Student: The target is a cupin domain-containing protein from Hyphomicrobiales: MTGASQTVITRAEERPREAWDDPAKGSVAWHTLFSADITPTDSLSAGIAILPPGGTNPPHRHAEAELYFILEGNGVLTVDGLESPVGKGAAIFIPGQAWHSLRNEGDAELRLFYVFPTGRFSDVIYEFSD

The starting antibody Fv, numbered sequentially along each chain, is: VH: EVQLQESGAELMKPGASVKISCKATGYDITDYKMEWIKQRPGHSLEWIGEILVDSGITYYNEKVKGKVTFTADASSNTAYMQLSSLTSEDSAVYYCARFDHLTGYWGQGTTLTVSS VL: DIELTQSPATLSVTPGDSVSLSCRASQSVNGWLHWYQQKSHESPRLLIKYAKVLDSGIPSRFSGSGSGTDFTLSINSVETEDFGVYFCQQEVRHPYTFGGGTKLDIK

Predicted structure:
């Protein structure tokens, strides 16, 4: 293989589950689908994020804009203080530097596809609210 | 109704191999992961690993690396765990389970006794 | 590996008593914690998932609470069928791990 990007087909179950060690960073878990340090891909990184029932992805921001697509479940998205209910099939654009959070007030998992406009997920620097 | 039926108790000699089966009814095993758990007498439950039945992808606990192999047969709706080079440390009850976010389904357990 | 420490190891009670069982994780598991009951010579039975959601068919006398690293299973007014061993289990990262168990005995 050269260094060129290739078509990659994968799914969450084929990736390790990841989570923050710090409980202040919420209960979100995820599976990285594409990131240049894992896959022969560039320009985008993406994954599947999962919130357990009652779980949160607390207020955070990063320089990069982000896309969510809700695969399963219902939640409440907050962007710069504005709350919106979101559910299966919702496509969400979150502007770069916007404070955003997501909470799962239901009894089932909330699952979403997320995308960053960077080739590596590790290039996305998270800032959490205190 | 989802049920997981495991194969019967096994009495084995050291150095042998054994294959434990887990037949699912009430769902298609290719739709979910199958988990395997060990419980030795007087010990807690130990996660052995899992198989993603539709892709054949497996994850093993490092503690059982080289000891255990998971397989599955979609046409019989059955998952398998093979243990090789048996020792007395392998004497335990072995469970199959479906953990997944909707799960609480466990097989009845297969007792394996390895004696010299 | 994430270690789960359950306490007490054994709890002796009279039917009708209310009890709390503790599970402490060595790292945050943040709601990816499940509780199981195992009666003698039986397979484990899922009681509580995601720290606090009762599995289908589980009596309302069972409840779960906690987050991060500290979790509690509570049984209000213990019944004779509740005696057995209770395990917590984390599902936040591989390898999934179980606590050592709390045995609930009749006094």
């Amino acid at each position: 293989m050269t260094g060129a990007s290739q078509t990659v087909i994968t799914r969450a179950e084929e990736r390790p589950r990841e989570a923050w060690d710090d409980p202040a960073k919420g209960s979100v878990a995820w599976h990285t689908l594409f990131s240049a340090d894992i896959t022969p891909t560039d320009s985008l990184s993406a994954g599947i994020a999962i919130l357990p029932p009652g779980g949160t992805n607390p207020p955070h921001r990063h320089a990069e804009a982000e896309l969510y697509f809700i695969l399963e479940g219902n939640g409440v998205l907050t962007v710069d203080g504005l709350e919106s209910p979101v559910g299966k099939g919702a496509a969400i654009f979150i502007p770069g530097q916007a404070w955003h959070s997501l909470r799962n007030e239901g009894d089932a998992e909330l699952r979403l596809f997320y995308v960053f406009p960077t080739g590596r997920f590790s290039d996305v620097i998270y800032e959490f609210s205190d | 109704e989802v049920q997981l039926q495991e194969s019967g108790a096994e009495l084995m000699k050291p150095g042998a191999s054994v294959k434990i089966s887990c037949k699912a009814t009430g769902y298609d095993i290719t739709d979910y992961k199958m988990e395997w758990i060990k419980q030795r007498p007087g010990h807690s439950l130990e996660w052995i690993g899992e198989i993603l039945v539709d892709s054949g992808i497996t994850y093993y606990n490092e503690k059982v690396k080289g000891k255990v192999t998971f397989t599955a047969d979609a046409s019989s709706n059955t998952a398998y765990m093979q243990l090789s080079s048996l020792t007395s440390e392998d004497s335990a009850v072995y469970y199959c389970a479906r953990f997944d976010h909707l799960t609480g389904y466990w097989g009845q357990g297969t007792t394996l006794t390895v004696s010299s | 590996d994430i270690e789960l420490t359950q306490s007490p190891a054994t709890l002796s009670v009279t039917p009708g008593d209310s009890v709390s069982l503790s599970c402490r994780a060595s790292q945050s598991v943040n709601g990816w914690l499940h509780w199981y009951q195992q009666k003698s010579h039986e397979s484990p039975r899922l009681l509580i998932k995601y720290a606090k959601v009762l599995d289908s068919g589980i009596p309302s006398r069972f409840s779960g609470s906690g987050s991060g690293t500290d979790f509690t299973l509570s049984i209000n007014s213990v019944e004779t069928e509740d005696f057995g061993v209770y395990f917590c289990q984390q599902e936040v990262r591989h390898p999934y791990t179980f606590g050592g168990g709390t045995k609930l005995d009749i006094k």

Tutor: Every structure and outcome here comes from prediction, and none from experiment.

Student: Is the binder improved by swapping heavy-chain aspartate 54 to asparagine, light-chain serine 28 to leucine and light-chain tyrosine 50 to tryptophan?

Tutor: It appears not; predicted binding worsens greatly. Originally, Asp54 forms a salt bridge with target Arg11, Ser28 touches target Pro23, and Tyr50 lies against target Pro52 and Pro53 while hydrogen-bonding to Glu109. The mutant cannot be placed reliably, and no single swap can be blamed. The starting design remains the template, the best so far.

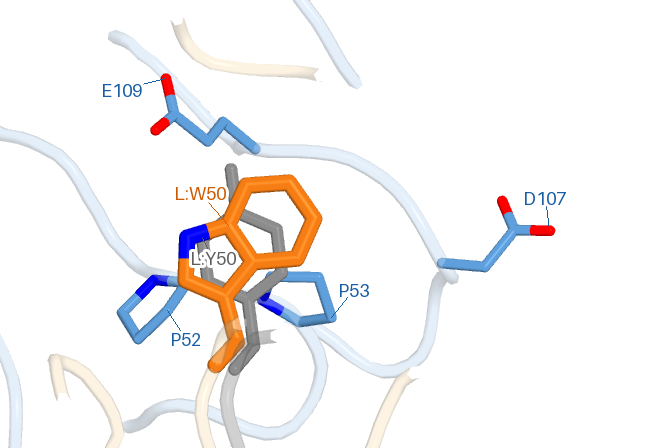
Light-chain tyrosine 50 (gray) to tryptophan (orange), with target Pro52, Pro53, Asp107 and Glu109 (blue). Here and below, any dashes link polar atoms that lie close in one sampled model; the text goes by what most predictions agree on, which may be fewer bonds.

Student: With light-chain tyrosine 50 to phenylalanine, is binding tighter or looser than the template's?

Tutor: Much looser, by prediction, with no dependable pose. Phenylalanine keeps the ring that could cover the target's prolines but lacks the hydroxyl, which suggests that the hydrogen bond to target Glu109 matters.

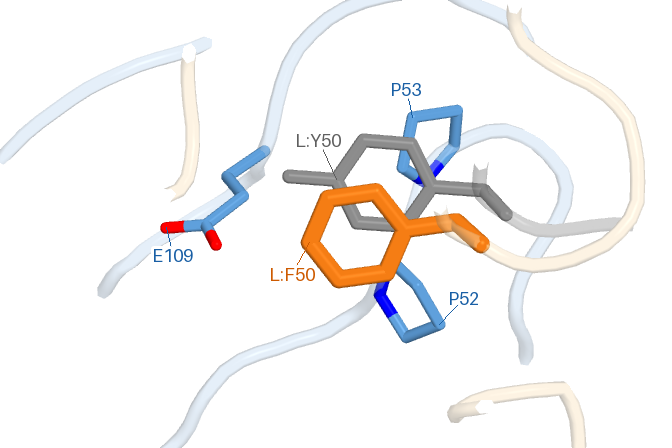
Light-chain tyrosine 50 to phenylalanine, with target Pro52, Pro53 and Glu109.

Student: True or false: heavy-chain tyrosine 59 to arginine, with light-chain glycine 31 to isoleucine and arginine 93 to methionine, costs binding.

Tutor: True, much predicted binding is lost. In the template, Tyr59 and Arg93 hydrogen-bond to the target backbone at Glu14 and Ala19 respectively, and Arg93 pairs with target Asp21. Gly31 only grazes target Pro52. Methionine cannot form that salt bridge and isoleucine may crowd the proline, but the mutant's placement is too uncertain to tell.

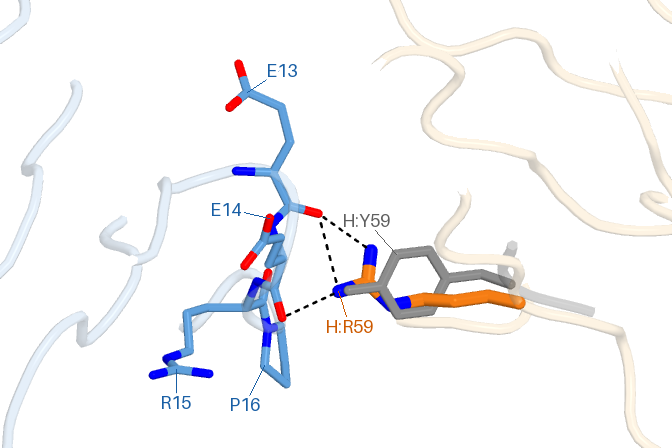
Heavy-chain tyrosine 59 to arginine, with target Glu13, Glu14, Arg15 and Pro16.

Student: What is expected from heavy-chain leucine 52 to methionine and aspartate 54 to glutamate, with light-chain tryptophan 32 to leucine?

Tutor: Binding is expected to be severely impaired, and no clear pose emerges. The template's Leu52 touches target Glu13, while Trp32 nestles among target Arg17, Ala29, Ile50, Pro52 and Glu109. Leucine may fill that broad site poorly, though the heavy-chain swaps could contribute.

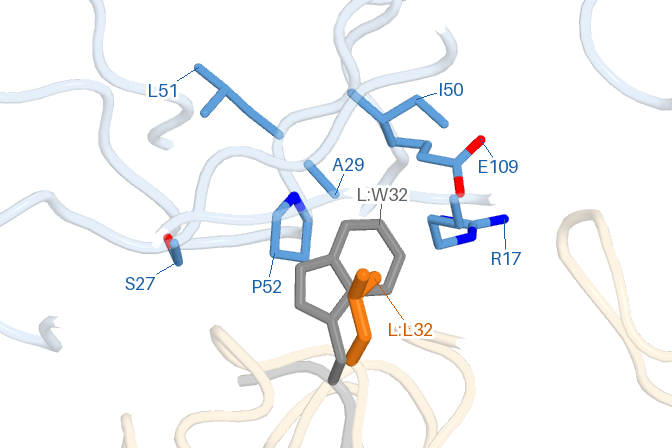
Light-chain tryptophan 32 to leucine, with target Arg17, Ala29, Ile50 and Pro52.

Student: Do heavy-chain leucine 52 to valine and serine 55 to aspartate, with light-chain tyrosine 50 to leucine, strengthen, weaken or preserve binding?

Tutor: They weaken it sharply, by this prediction, leaving the new contacts unresolved. Leucine has neither Tyr50's ring nor its hydroxyl. Ser55 skims target Arg11 and Glu14, so aspartate there might also be repelled by the glutamate.

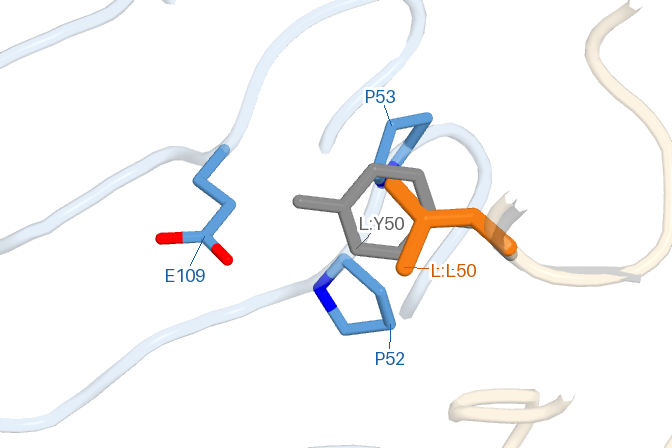
Light-chain tyrosine 50 to leucine, overlaid on the template's pose, with target Pro52, Pro53 and Glu109.

Student: Is the binder improved by heavy-chain aspartate 54 to tryptophan and histidine 101 to asparagine, with light-chain tryptophan 32 to glutamine?

Tutor: It appears not; modelled binding is far worse, without a reliable pose. The swaps remove the charge facing target Arg11, the histidine against target Glu109 and the aromatic ring over target Ala29 and Ile50. Their effects cannot be separated.

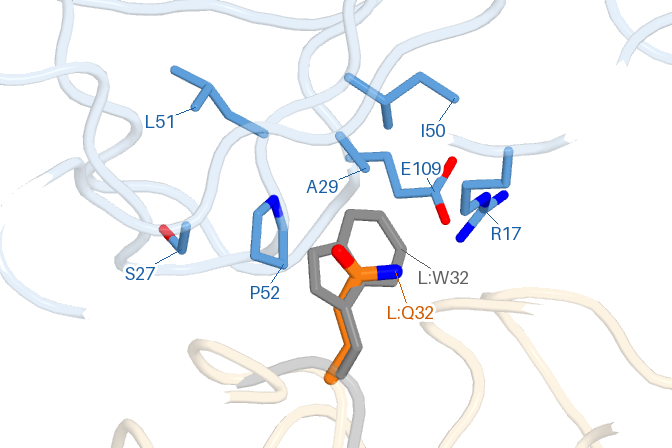
Light-chain tryptophan 32 to glutamine, overlaid on the template's pose, with target Arg17, Ala29, Ile50 and Pro52.

Student: Does heavy-chain serine 55 to arginine make binding tighter or looser?

Tutor: Tighter, the prediction says. Serine hardly reaches the target, whereas arginine forms a salt bridge with Glu14 on a target helix. That attraction apparently outweighs the like charge of nearby target Arg11. This mutant becomes the template.

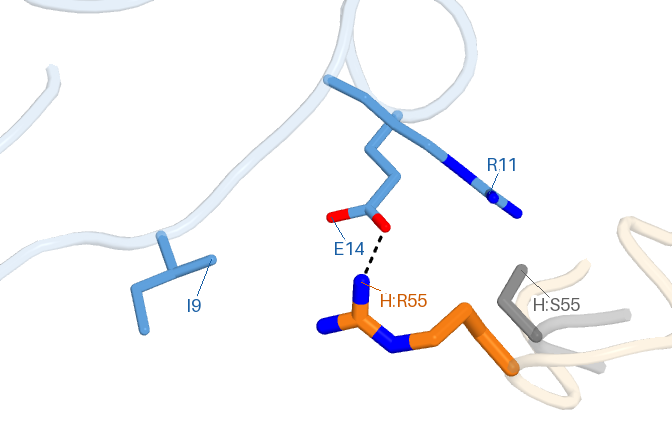
Heavy-chain serine 55 to arginine, with target Ile9, Arg11 and Glu14.

Student: True or false: light-chain serine 28 to asparagine with asparagine 30 to tyrosine costs binding.

Tutor: True, the predicted loss is large. Ser28 touches target Pro23, and Asn30 fits along that loop, hydrogen-bonding to the backbone of target Pro23 and Gly26. Bulky tyrosine may be unable to imitate the small amide, but there is no trustworthy pose, and neither swap is tried alone.

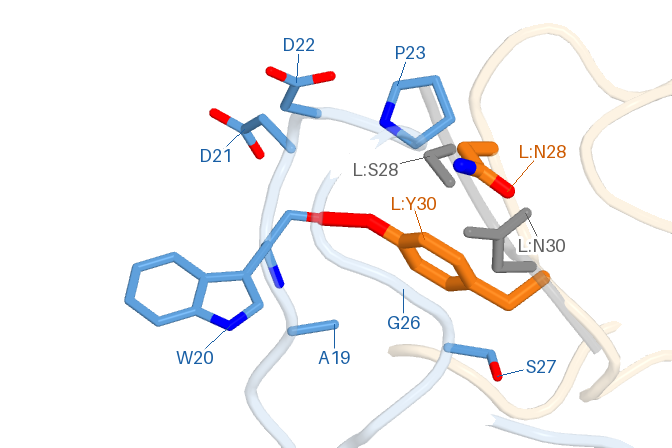
Light-chain asparagine 30 to tyrosine and serine 28 to asparagine, with target Pro23, Gly26 and Ser27.

Student: What is the expected outcome of heavy-chain histidine 101 to leucine?

Tutor: Predicted binding is badly impaired, and the complex is ill defined. His101 rests against target Glu109, so a purely hydrophobic replacement may suit this charged neighbourhood poorly.

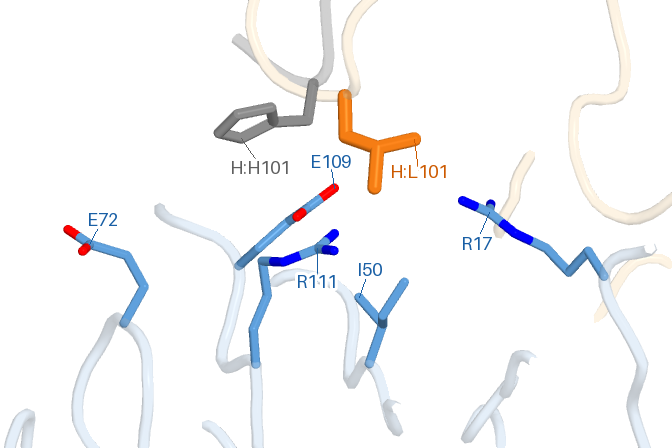
Heavy-chain histidine 101 to leucine, with target Glu72, Glu109 and Arg111.

Student: Do light-chain tryptophan 32 to phenylalanine, lysine 52 to histidine and valine 92 to leucine strengthen, weaken or preserve binding?

Tutor: They strengthen it, by this prediction. Phe32 keeps tryptophan's packing against target Arg17, Ala29, Ile50 and Pro52, while light-chain Asn30 takes over the hydrogen bond to target Ser27's backbone. His52 meets target Pro53, where lysine has no steady contact, and Leu92 leans on target Arg17, which valine only brushes. Some contacts vanish, including heavy-chain Tyr59's bond to target Glu14, but all three swaps enter the template.

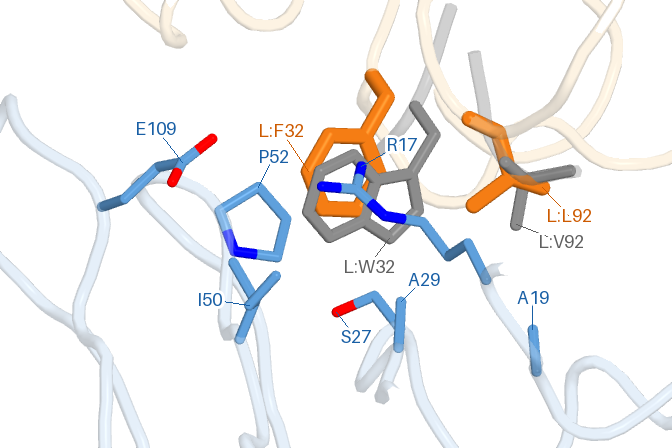
Light-chain tryptophan 32 to phenylalanine and valine 92 to leucine, with target Arg17, Ala29, Ile50 and Pro52.

Student: Is the binder improved by heavy-chain histidine 101 to serine?

Tutor: It appears not; predicted binding hardly changes. Serine gives up histidine's hydrogen bond to target Glu72 and its contact with Glu109, while heavy-chain Tyr59 regains its backbone bond. Histidine's contacts thus seem dispensable, and leucine's trouble may be its greasy bulk, although the templates differ. His101 stays.

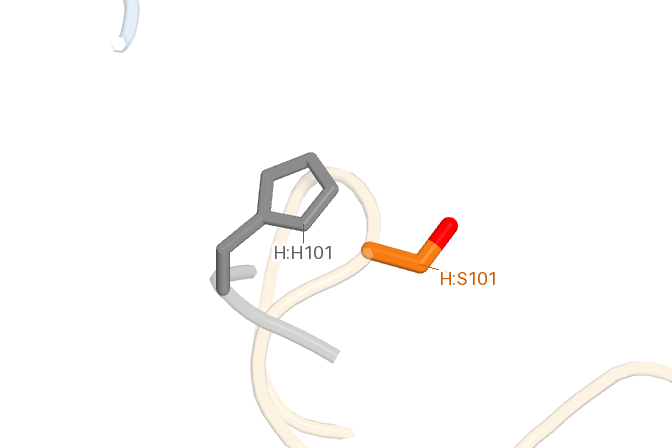
Heavy-chain histidine 101 to serine, with the template overlaid on the mutant's pose.

Student: With heavy-chain histidine 101 to arginine and light-chain glycine 31 to glutamine, is binding tighter or looser?

Tutor: Looser, as modelled. Arg101 forms a salt bridge with target Glu72, and Gln31 adds a hydrogen bond to target Ser27. However, Arg101 also approaches target Arg111, and heavy-chain Asp100 ends up near target Glu13. Those like-charge pairs may outweigh the gains.

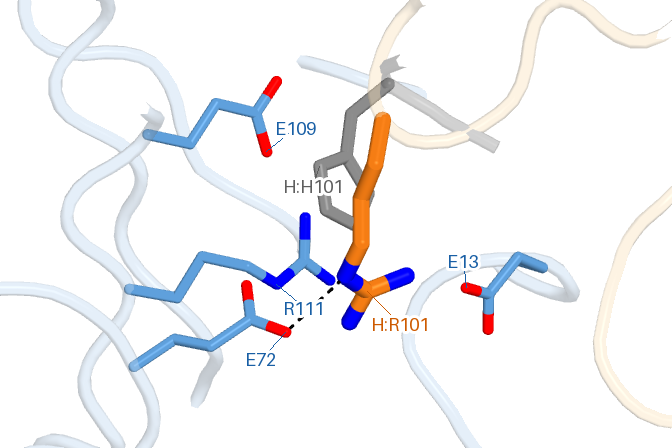
Heavy-chain histidine 101 to arginine, with target Glu13, Glu72, Glu109 and Arg111.

Student: True or false: light-chain phenylalanine 32 to asparagine, leucine 92 to tyrosine and arginine 93 to lysine cost binding.

Tutor: True, computed binding falls steeply, with no settled pose. All three template residues contact target Arg17, Arg93 by a hydrogen bond to its backbone. Small, polar asparagine probably cannot replace the ring over target Ala29 and Ile50, though the other swaps may share the blame.

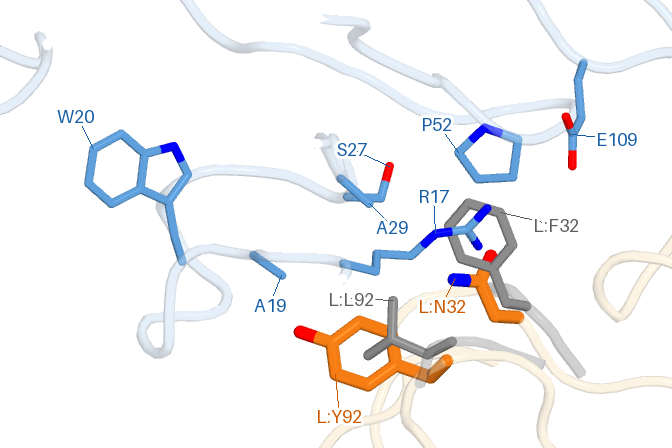
Light-chain phenylalanine 32 to asparagine and leucine 92 to tyrosine, overlaid on the template's pose, with target Arg17, Ala29 and Pro52.

Student: What is expected from light-chain tyrosine 50 to glycine?

Tutor: Binding is expected to be heavily impaired, and the mutant's position is unclear. Glycine removes the whole side chain, and presumably with it both the packing on target Pro52 and Pro53 and the bond to Glu109.

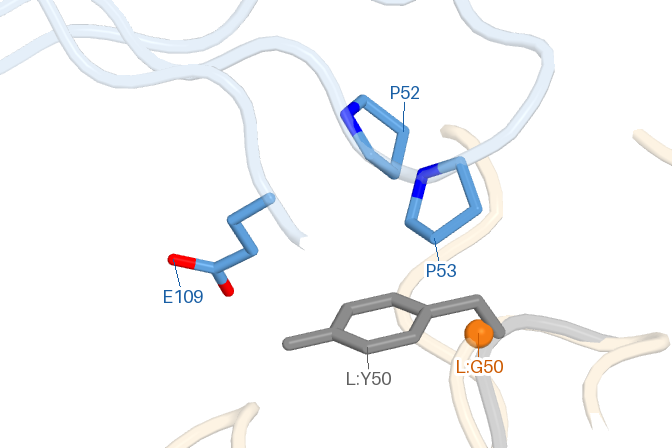
Light-chain tyrosine 50 to glycine, overlaid on the template's pose, with target Pro52, Pro53 and Glu109.

Student: Does light-chain phenylalanine 32 to tryptophan strengthen, weaken or preserve binding?

Tutor: It weakens it, by this prediction. Tryptophan covers the same four target residues and reclaims the bond to target Ser27's backbone, which light-chain Asn30 loses. Light-chain Arg93 gains one to target Ala19. This reversal isolates phenylalanine as preferable in this template, though the contacts do not clearly explain why.

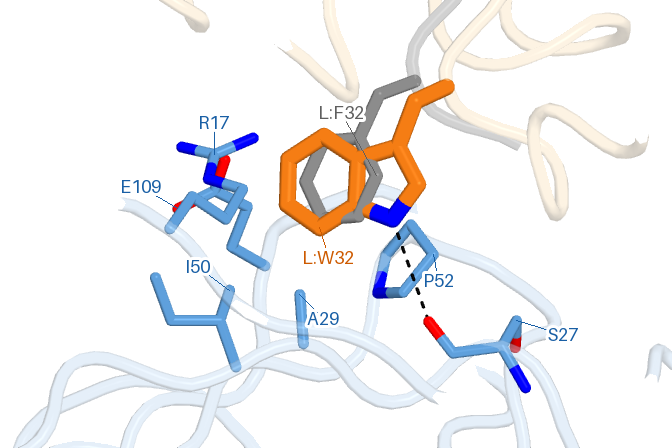
Light-chain phenylalanine 32 to tryptophan, with target Arg17, Ser27, Ala29, Ile50 and Pro52.

Student: Is the binder improved by heavy-chain aspartate 54 to glutamate with light-chain arginine 93 to phenylalanine?

Tutor: It appears so; predicted binding improves. Glu54 keeps the salt bridge to target Arg11, while Phe93 trades a backbone hydrogen bond for packing along target Arg17, Glu18 and Ala19. That broader contact may offset those lost by light-chain Asn30, Glu91 and Leu92, but neither swap can be credited alone. Both join the template.

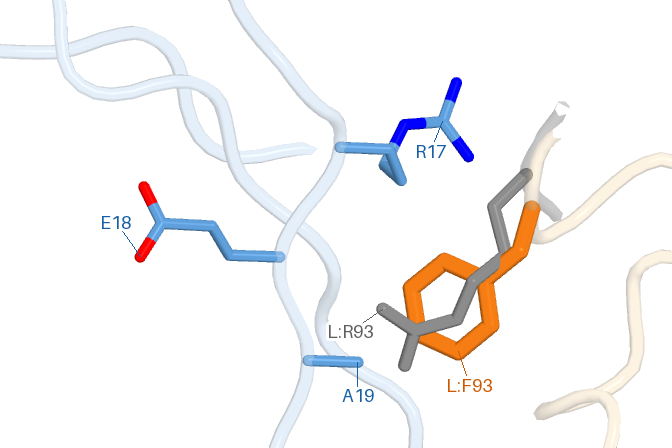
Light-chain arginine 93 to phenylalanine, with target Arg17, Glu18 and Ala19.

Student: With light-chain tyrosine 50 to histidine and valine 53 to proline, is binding tighter or looser?

Tutor: Far looser, by prediction. His50 loses tyrosine's partners and touches target Pro85 instead, while the new proline loses valine's contacts with target Pro53 and Asp107. This suggests that the binder's loop no longer sits on its original patch.

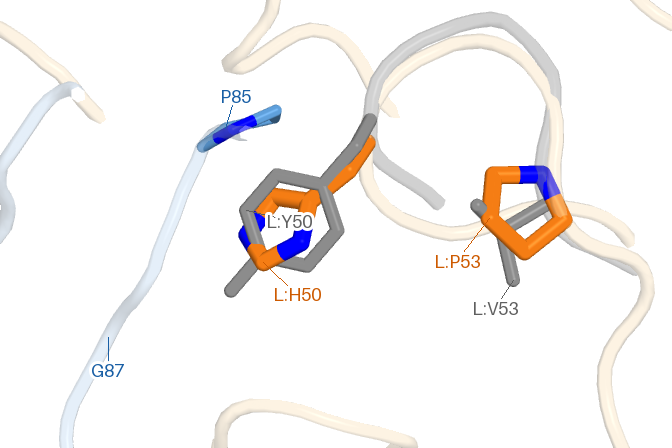
Light-chain tyrosine 50 to histidine and valine 53 to proline, with the template overlaid on the mutant's pose near target Pro85 and Gly87.

Student: Which design is best overall?

Tutor: The one carrying heavy-chain Glu54 and Arg55 with light-chain Phe32, His52, Leu92 and Phe93. It is predicted to bind far better than the start, with a confidently modelled interface: VH: EVQLQESGAELMKPGASVKISCKATGYDITDYKMEWIKQRPGHSLEWIGEILVERGITYYNEKVKGKVTFTADASSNTAYMQLSSLTSEDSAVYYCARFDHLTGYWGQGTTLTVSS VL: DIELTQSPATLSVTPGDSVSLSCRASQSVNGFLHWYQQKSHESPRLLIKYAHVLDSGIPSRFSGSGSGTDFTLSINSVETEDFGVYFCQQELFHPYTFGGGTKLDIK

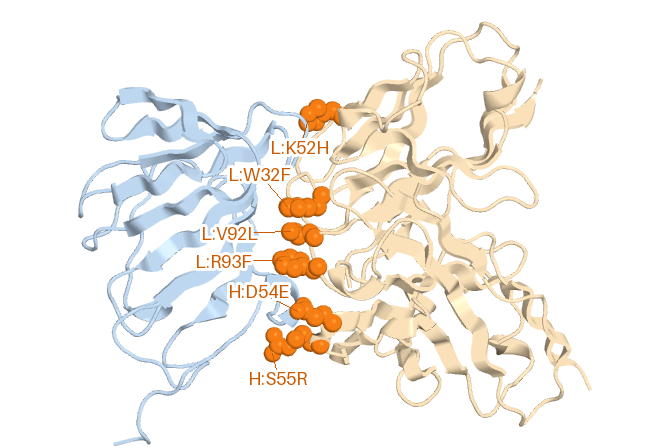
The final complex, with the target pale blue, the binder pale orange and side chains that differ from the start as orange spheres.

Student: What does this target want from a binder?

Tutor: In the light chain, the predictions favor tyrosine at 50, with its ring on target Pro52 and Pro53 and its hydroxyl toward Glu109. At 32 they favor an aromatic ring over target Ala29, Ile50 and Pro52, with phenylalanine ahead of tryptophan. Compact Asn30 beside the target backbone, and His52, Val53, Leu92 and Phe93 along the target's loops, are supported only by combined swaps.

In the heavy chain, they favor complementary charges: an acid at 54 for target Arg11, and arginine at 55 for target Glu14. Position 101 accepts histidine or serine.

They argue against replacing light-chain Tyr50 or putting leucine at heavy-chain 101. Less certainly, they also discourage nonaromatic residues at light-chain 32 and a positive charge beside target Arg111.